Scientist: The target is bleomycin resistance protein, and the binder is an 82-residue minibinder.

Target sequence: MFKMNALVPELIVSDLGQSLRFYCDVLGFKVEYDRAEDKFAFLSFGNSQIMLEQDWHTDSPWRVGPLEPPFGRGMNLSIECPDALALAGALERAGYTLRQAVEERWYRSNDQHRGQRNFLVLDPDGYLLRFAEDLGWR

Starting binder: KRKLTEAEREALREELAALKERWGEALEQRAVLTAQILSIEEEGPSEEADREIAALEAEIEVYREQLDELGKEIRAVREALA

Where do they meet?

Colleague: Two binder helices cover a site that includes the target's helical Arg21, Asp25, Ala90 and Arg93, loop residues Gly28 and Pro82, and strand residue Glu133. All structures here are predicted, and changes in binding are a computational model's assessment of them, not measurements.

Scientist: Binder Arg30, on helix 1, hydrogen-bonds to the backbone of target Cys24, Asp25 and Val26. What does R30S do?

Colleague: It is predicted to improve binding and enters the working design. Serine keeps only the Asp25 bond, but binder Glu28 gains a salt bridge to target Arg93, and binder Ala31 meets Ala90 and Arg93. A smaller residue may let the helix settle closer.

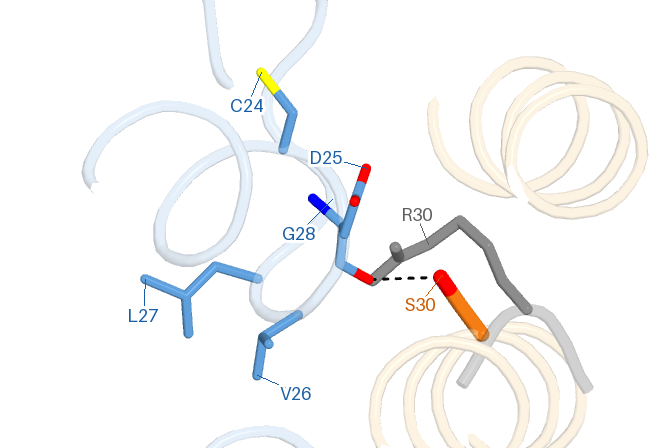
R30S beside target Cys24 to Gly28, with the old side chain gray, the new one orange and target residues blue. Here and below, any dashes link polar atoms that lie close in one sampled model; the description keeps to bonds found in a majority of the models.

Scientist: On helix 2, Arg78 bonds to target Pro82's backbone and pairs with Glu133. And R78F?

Colleague: Predicted binding hardly moves, so arginine stays. Phenylalanine rests against target Asp134, perhaps offsetting the lost polar contacts.

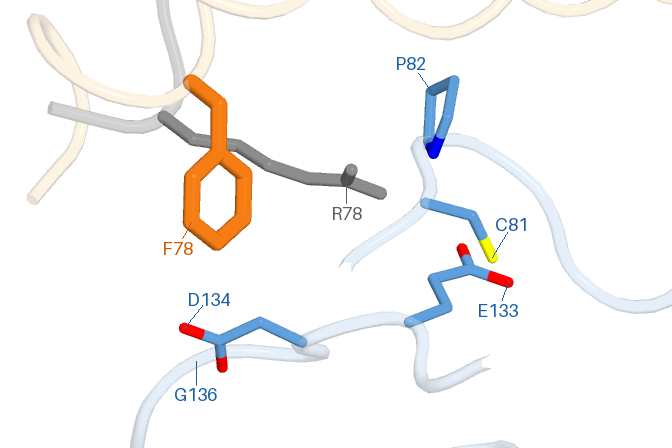
R78F near target Pro82, Glu133 and Asp134.

Scientist: What about A31Q, where alanine touches target Ala90 and Arg93?

Colleague: The variant is level by the score and is not kept. Glutamine hydrogen-bonds to both, but the binder's Glu28 salt bridge and Ser30 hydrogen bond disappear, suggesting an even trade.

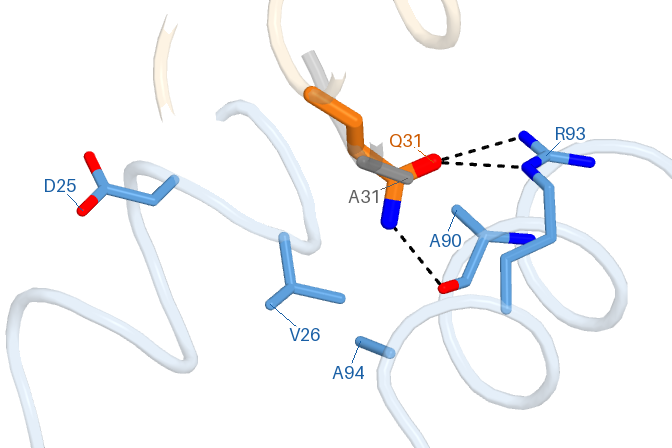
A31Q near target Ala90 and Arg93.

Scientist: Trp23, on helix 1, lies against target Phe45, Pro82, Asp83, Ala86 and Leu87. How does W23F fare?

Colleague: It is superior by the score and is carried forward. Phenylalanine retains Pro82 and Asp83. Elsewhere, binder Arg64 gains a bond to target Cys24's backbone, while binder Asp68 loses its salt bridge to Lys30. The smaller ring may allow better overall seating.

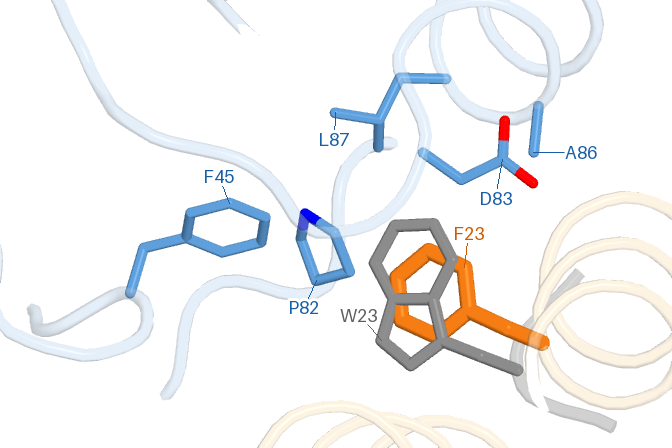
W23F among target Phe45, Pro82, Asp83, Ala86 and Leu87.

Scientist: And E41P, replacing a helix 1 salt bridge partner of target Arg21?

Colleague: Binding is predicted to be similar, and glutamate remains. Proline makes no lasting contact, so that bridge seems dispensable.

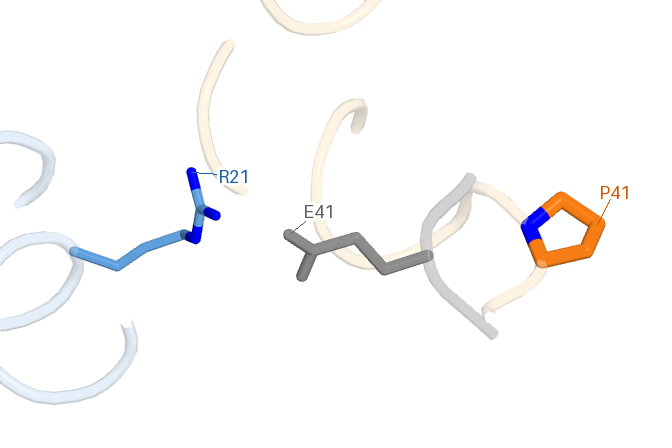
E41P beside target Arg21.

Scientist: Phe23 contacts target Pro82 and Asp83, while Asp68 on helix 2 grazes Lys30. What of F23N with D68Q?

Colleague: The pair ties with the working design and is set aside. Asn23 only brushes target Asp83, whereas Gln68 bonds to Gly28's backbone and lies against Lys30. A gain may balance a loss.

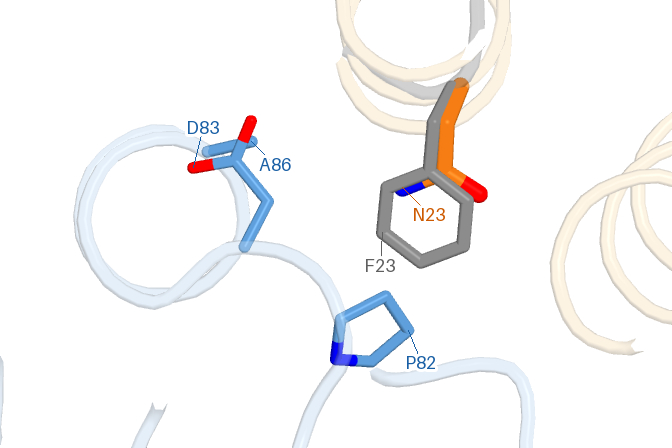
F23N near target Pro82, Asp83 and Ala86.

Scientist: Arg75, on helix 2, just reaches target Asn47. Does R75H matter?

Colleague: Not appreciably by the score, so it is dropped. Histidine skims target Asn47 and Glu80, consistent with a peripheral position.

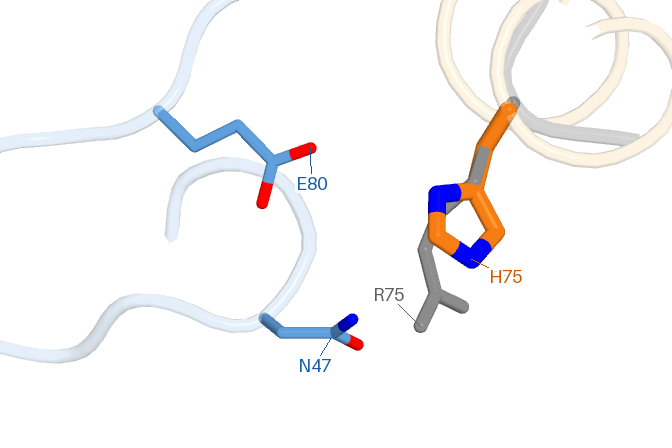
R75H near target Asn47 and Glu80.

Scientist: E41Q comes with I74V. Glu41 pairs with target Arg21, and Ile74 on helix 2 touches Pro82. The result?

Colleague: Predicted binding holds steady, and neither is kept. Gln41 scarcely reaches Arg21, valine still covers Pro82, and binder Arg75 gains a salt bridge to target Glu80, possibly compensating.

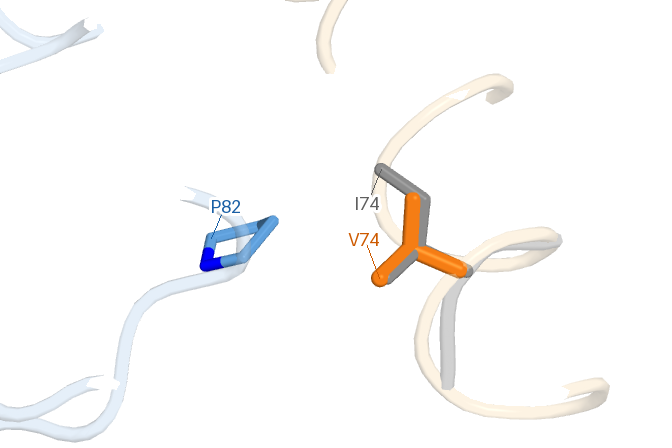
I74V beside target Pro82.

Scientist: Ser30 bonds to target Asp25's backbone, and nearby binder Val32 touches Arg93. What happens with S30V and V32R?

Colleague: Together they are predicted to impair binding and are discarded. Val30 touches Asp25 without the hydrogen bond, Arg32 has no stable partner, and binder Glu28 loses target Arg93. Crowding at 30 or repulsion between the arginines could contribute, but the mutations are not separated.

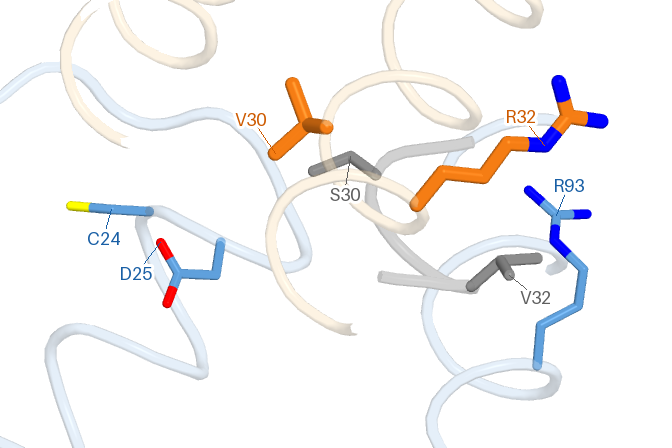
S30V and V32R near target Cys24, Asp25 and Arg93.

Scientist: Glu57, on helix 2, pairs with target Arg21 close to the like-charged Asp25. How about E57D?

Colleague: By the score it is equivalent, so Glu57 stays. Aspartate preserves both the attraction and the repulsion, which may explain the tie, although binder Arg64 loses its Cys24 bond.

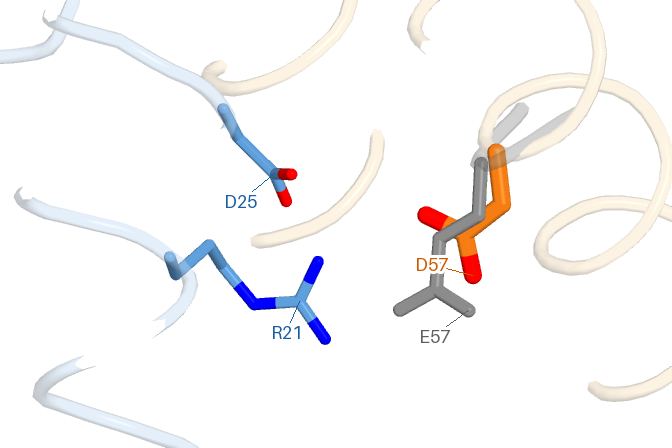
E57D near target Arg21 and Asp25.

Scientist: And E41D, shortening the other acid paired with target Arg21?

Colleague: No real change in binding is predicted, and it is not adopted. The shorter acid still makes the salt bridge.

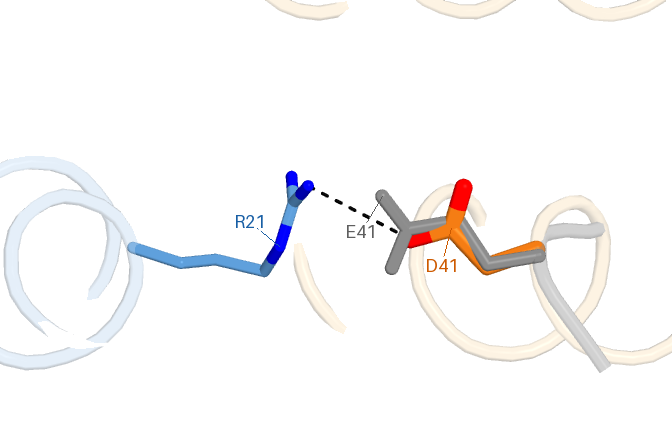
E41D beside target Arg21.

Scientist: Suppose E41D comes with R64F. Arg64, on helix 2, bonds to target Cys24's backbone, touches Gly28 and Phe29, and pairs with Asp25.

Colleague: That variant is far inferior by the score and is rejected. Asp41 keeps its bridge, but Phe64 merely rests on target Asp25 and Gly28, and binder Ser30 loses its hydrogen bond. Since E41D alone is neutral, R64F is the likely cause, putting a nonpolar ring against an acid.

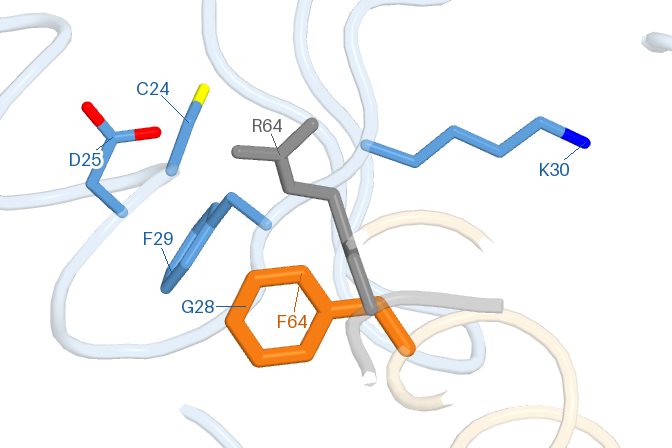
R64F near target Cys24, Asp25, Gly28 and Phe29.

Scientist: What about R75S with R78H? Arg75 grazes target Asn47, while Arg78 pairs with Glu133 and bonds to the Pro82 and Asp134 backbones.

Colleague: This is predicted to impair binding, so both arginines stay. Ser75 has no steady contact, and His78 only brushes Asp134. Losing Arg78's network without the packing that phenylalanine supplies is a plausible reason, though neither mutation is isolated.

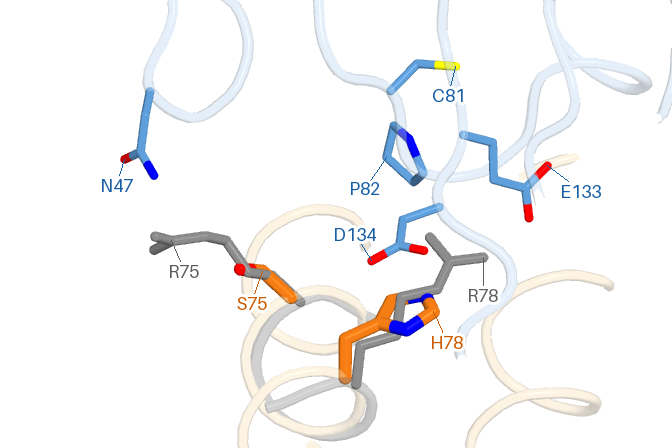
R78H and R75S near target Asn47, Pro82, Glu133 and Asp134.

Scientist: Ser30 bonds to target Asp25's backbone, and Leu67 on helix 2 skims Gly28. How do S30M and L67A fare?

Colleague: They are predicted to improve binding, and both join the working design. Met30 lightly touches target Cys24, Asp25, Val26 and Gly28, while Ala67 has no lasting contact. Binder Phe23 gains target Ala86 and binder Arg64 gains Lys30, but helix 1 loses some packing elsewhere. The contacts do not clearly explain the gain or assign it to either mutation.

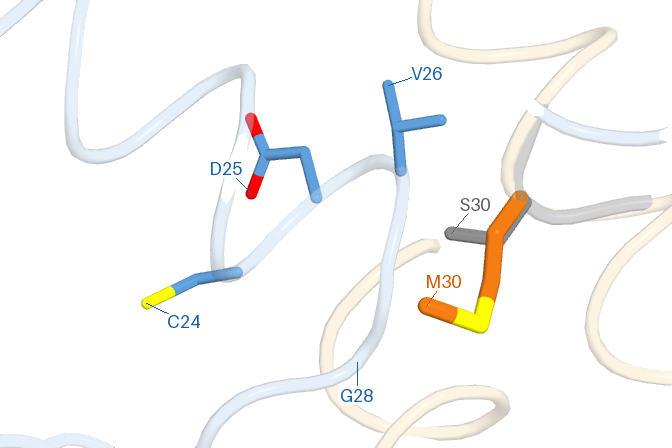
S30M near target Cys24, Asp25, Val26 and Gly28.

Scientist: Ile37, on helix 1, now barely reaches target Arg21. What does I37E do?

Colleague: It leaves predicted binding about the same and is not kept. Glutamate sits near the like-charged target Asp25, apparently at little cost.

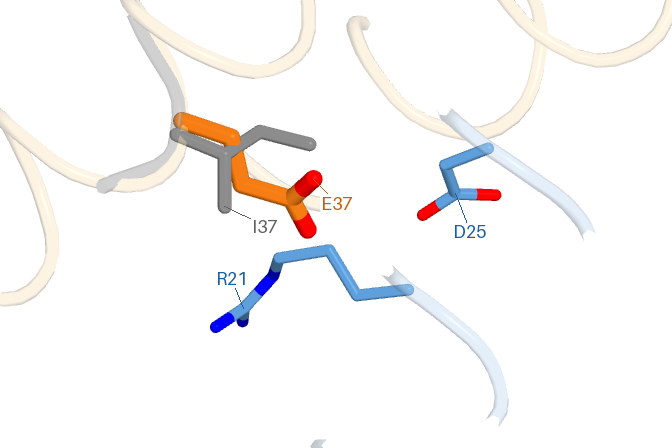
I37E near target Arg21 and Asp25.

Scientist: And R75L, where arginine brushes target Gly46 and Asn47?

Colleague: It is a draw by the score, so arginine remains. Leucine grazes target Glu80 and Pro82, and binder Arg78 gains contacts with Cys81 and Asp134. Position 75 again looks peripheral.

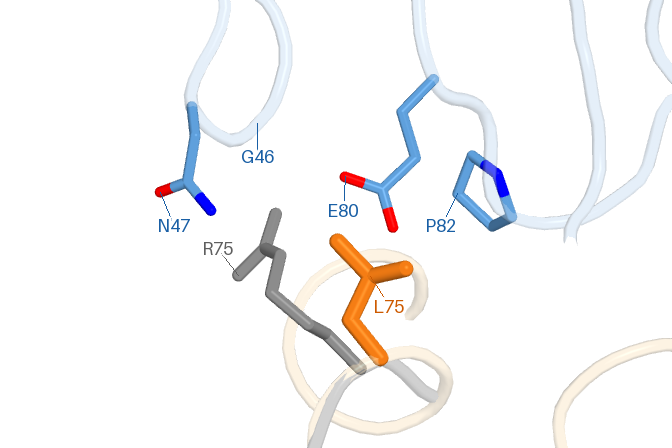
R75L near target Gly46, Asn47, Glu80 and Pro82.

Scientist: Glu28 lies against target Arg93, and Met30 lightly touches the stretch from Cys24 to Gly28. What of E28K with M30Y?

Colleague: The pair is predicted to impair binding greatly and is discarded. Lys28 hardly reaches Arg93, Tyr30 rests on Gly28, and binder Ala31 loses target Ala90 and Arg93. Charge repulsion, a bulky ring lifting the helix, or both could be responsible.

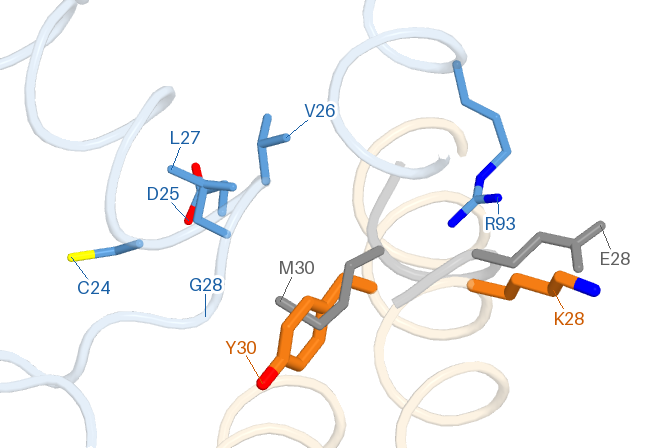
M30Y and E28K near target Cys24 to Gly28 and Arg93.

Scientist: Which design is best overall?

Colleague: The one carrying W23F, L67A and methionine at 30, reached through R30S and then S30M. It is far superior to the start by the score, with a confidently predicted interface.

Final sequence: KRKLTEAEREALREELAALKERFGEALEQMAVLTAQILSIEEEGPSEEADREIAALEAEIEVYREQADELGKEIRAVREALA

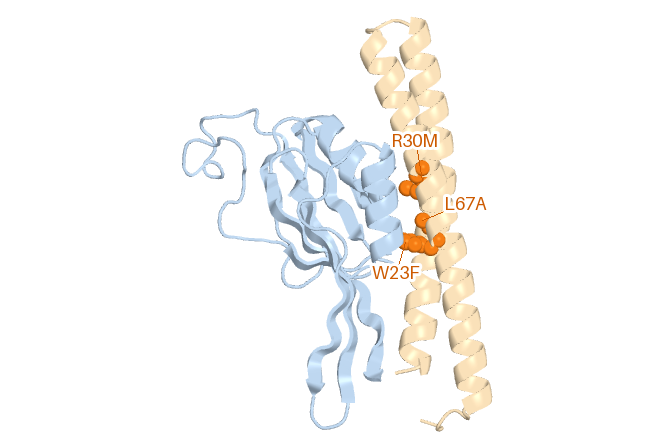
The final complex, with the target pale blue, the binder pale orange and side chains that differ from the start as orange spheres.

Scientist: So what does this target want from a binder?

Colleague: The predictions favor nonpolar packing from binder Phe23, Leu27, Ala31 and Ile74 along the target surface from Pro82 to Arg93, with phenylalanine preferred to tryptophan at 23. At binder position 30, serine beats arginine, and methionine combined with Ala67 does better still.

They also favor keeping binder Arg64 near target Gly28 and Lys30. Binder Arg78 pairs with target Glu133, though phenylalanine is tolerated there. Binder Glu41 and Glu57 meet target Arg21, but position 41, like 75, accepts varied side chains. The changes to avoid are phenylalanine at 64 and the combinations E28K with M30Y, S30V with V32R, and R75S with R78H.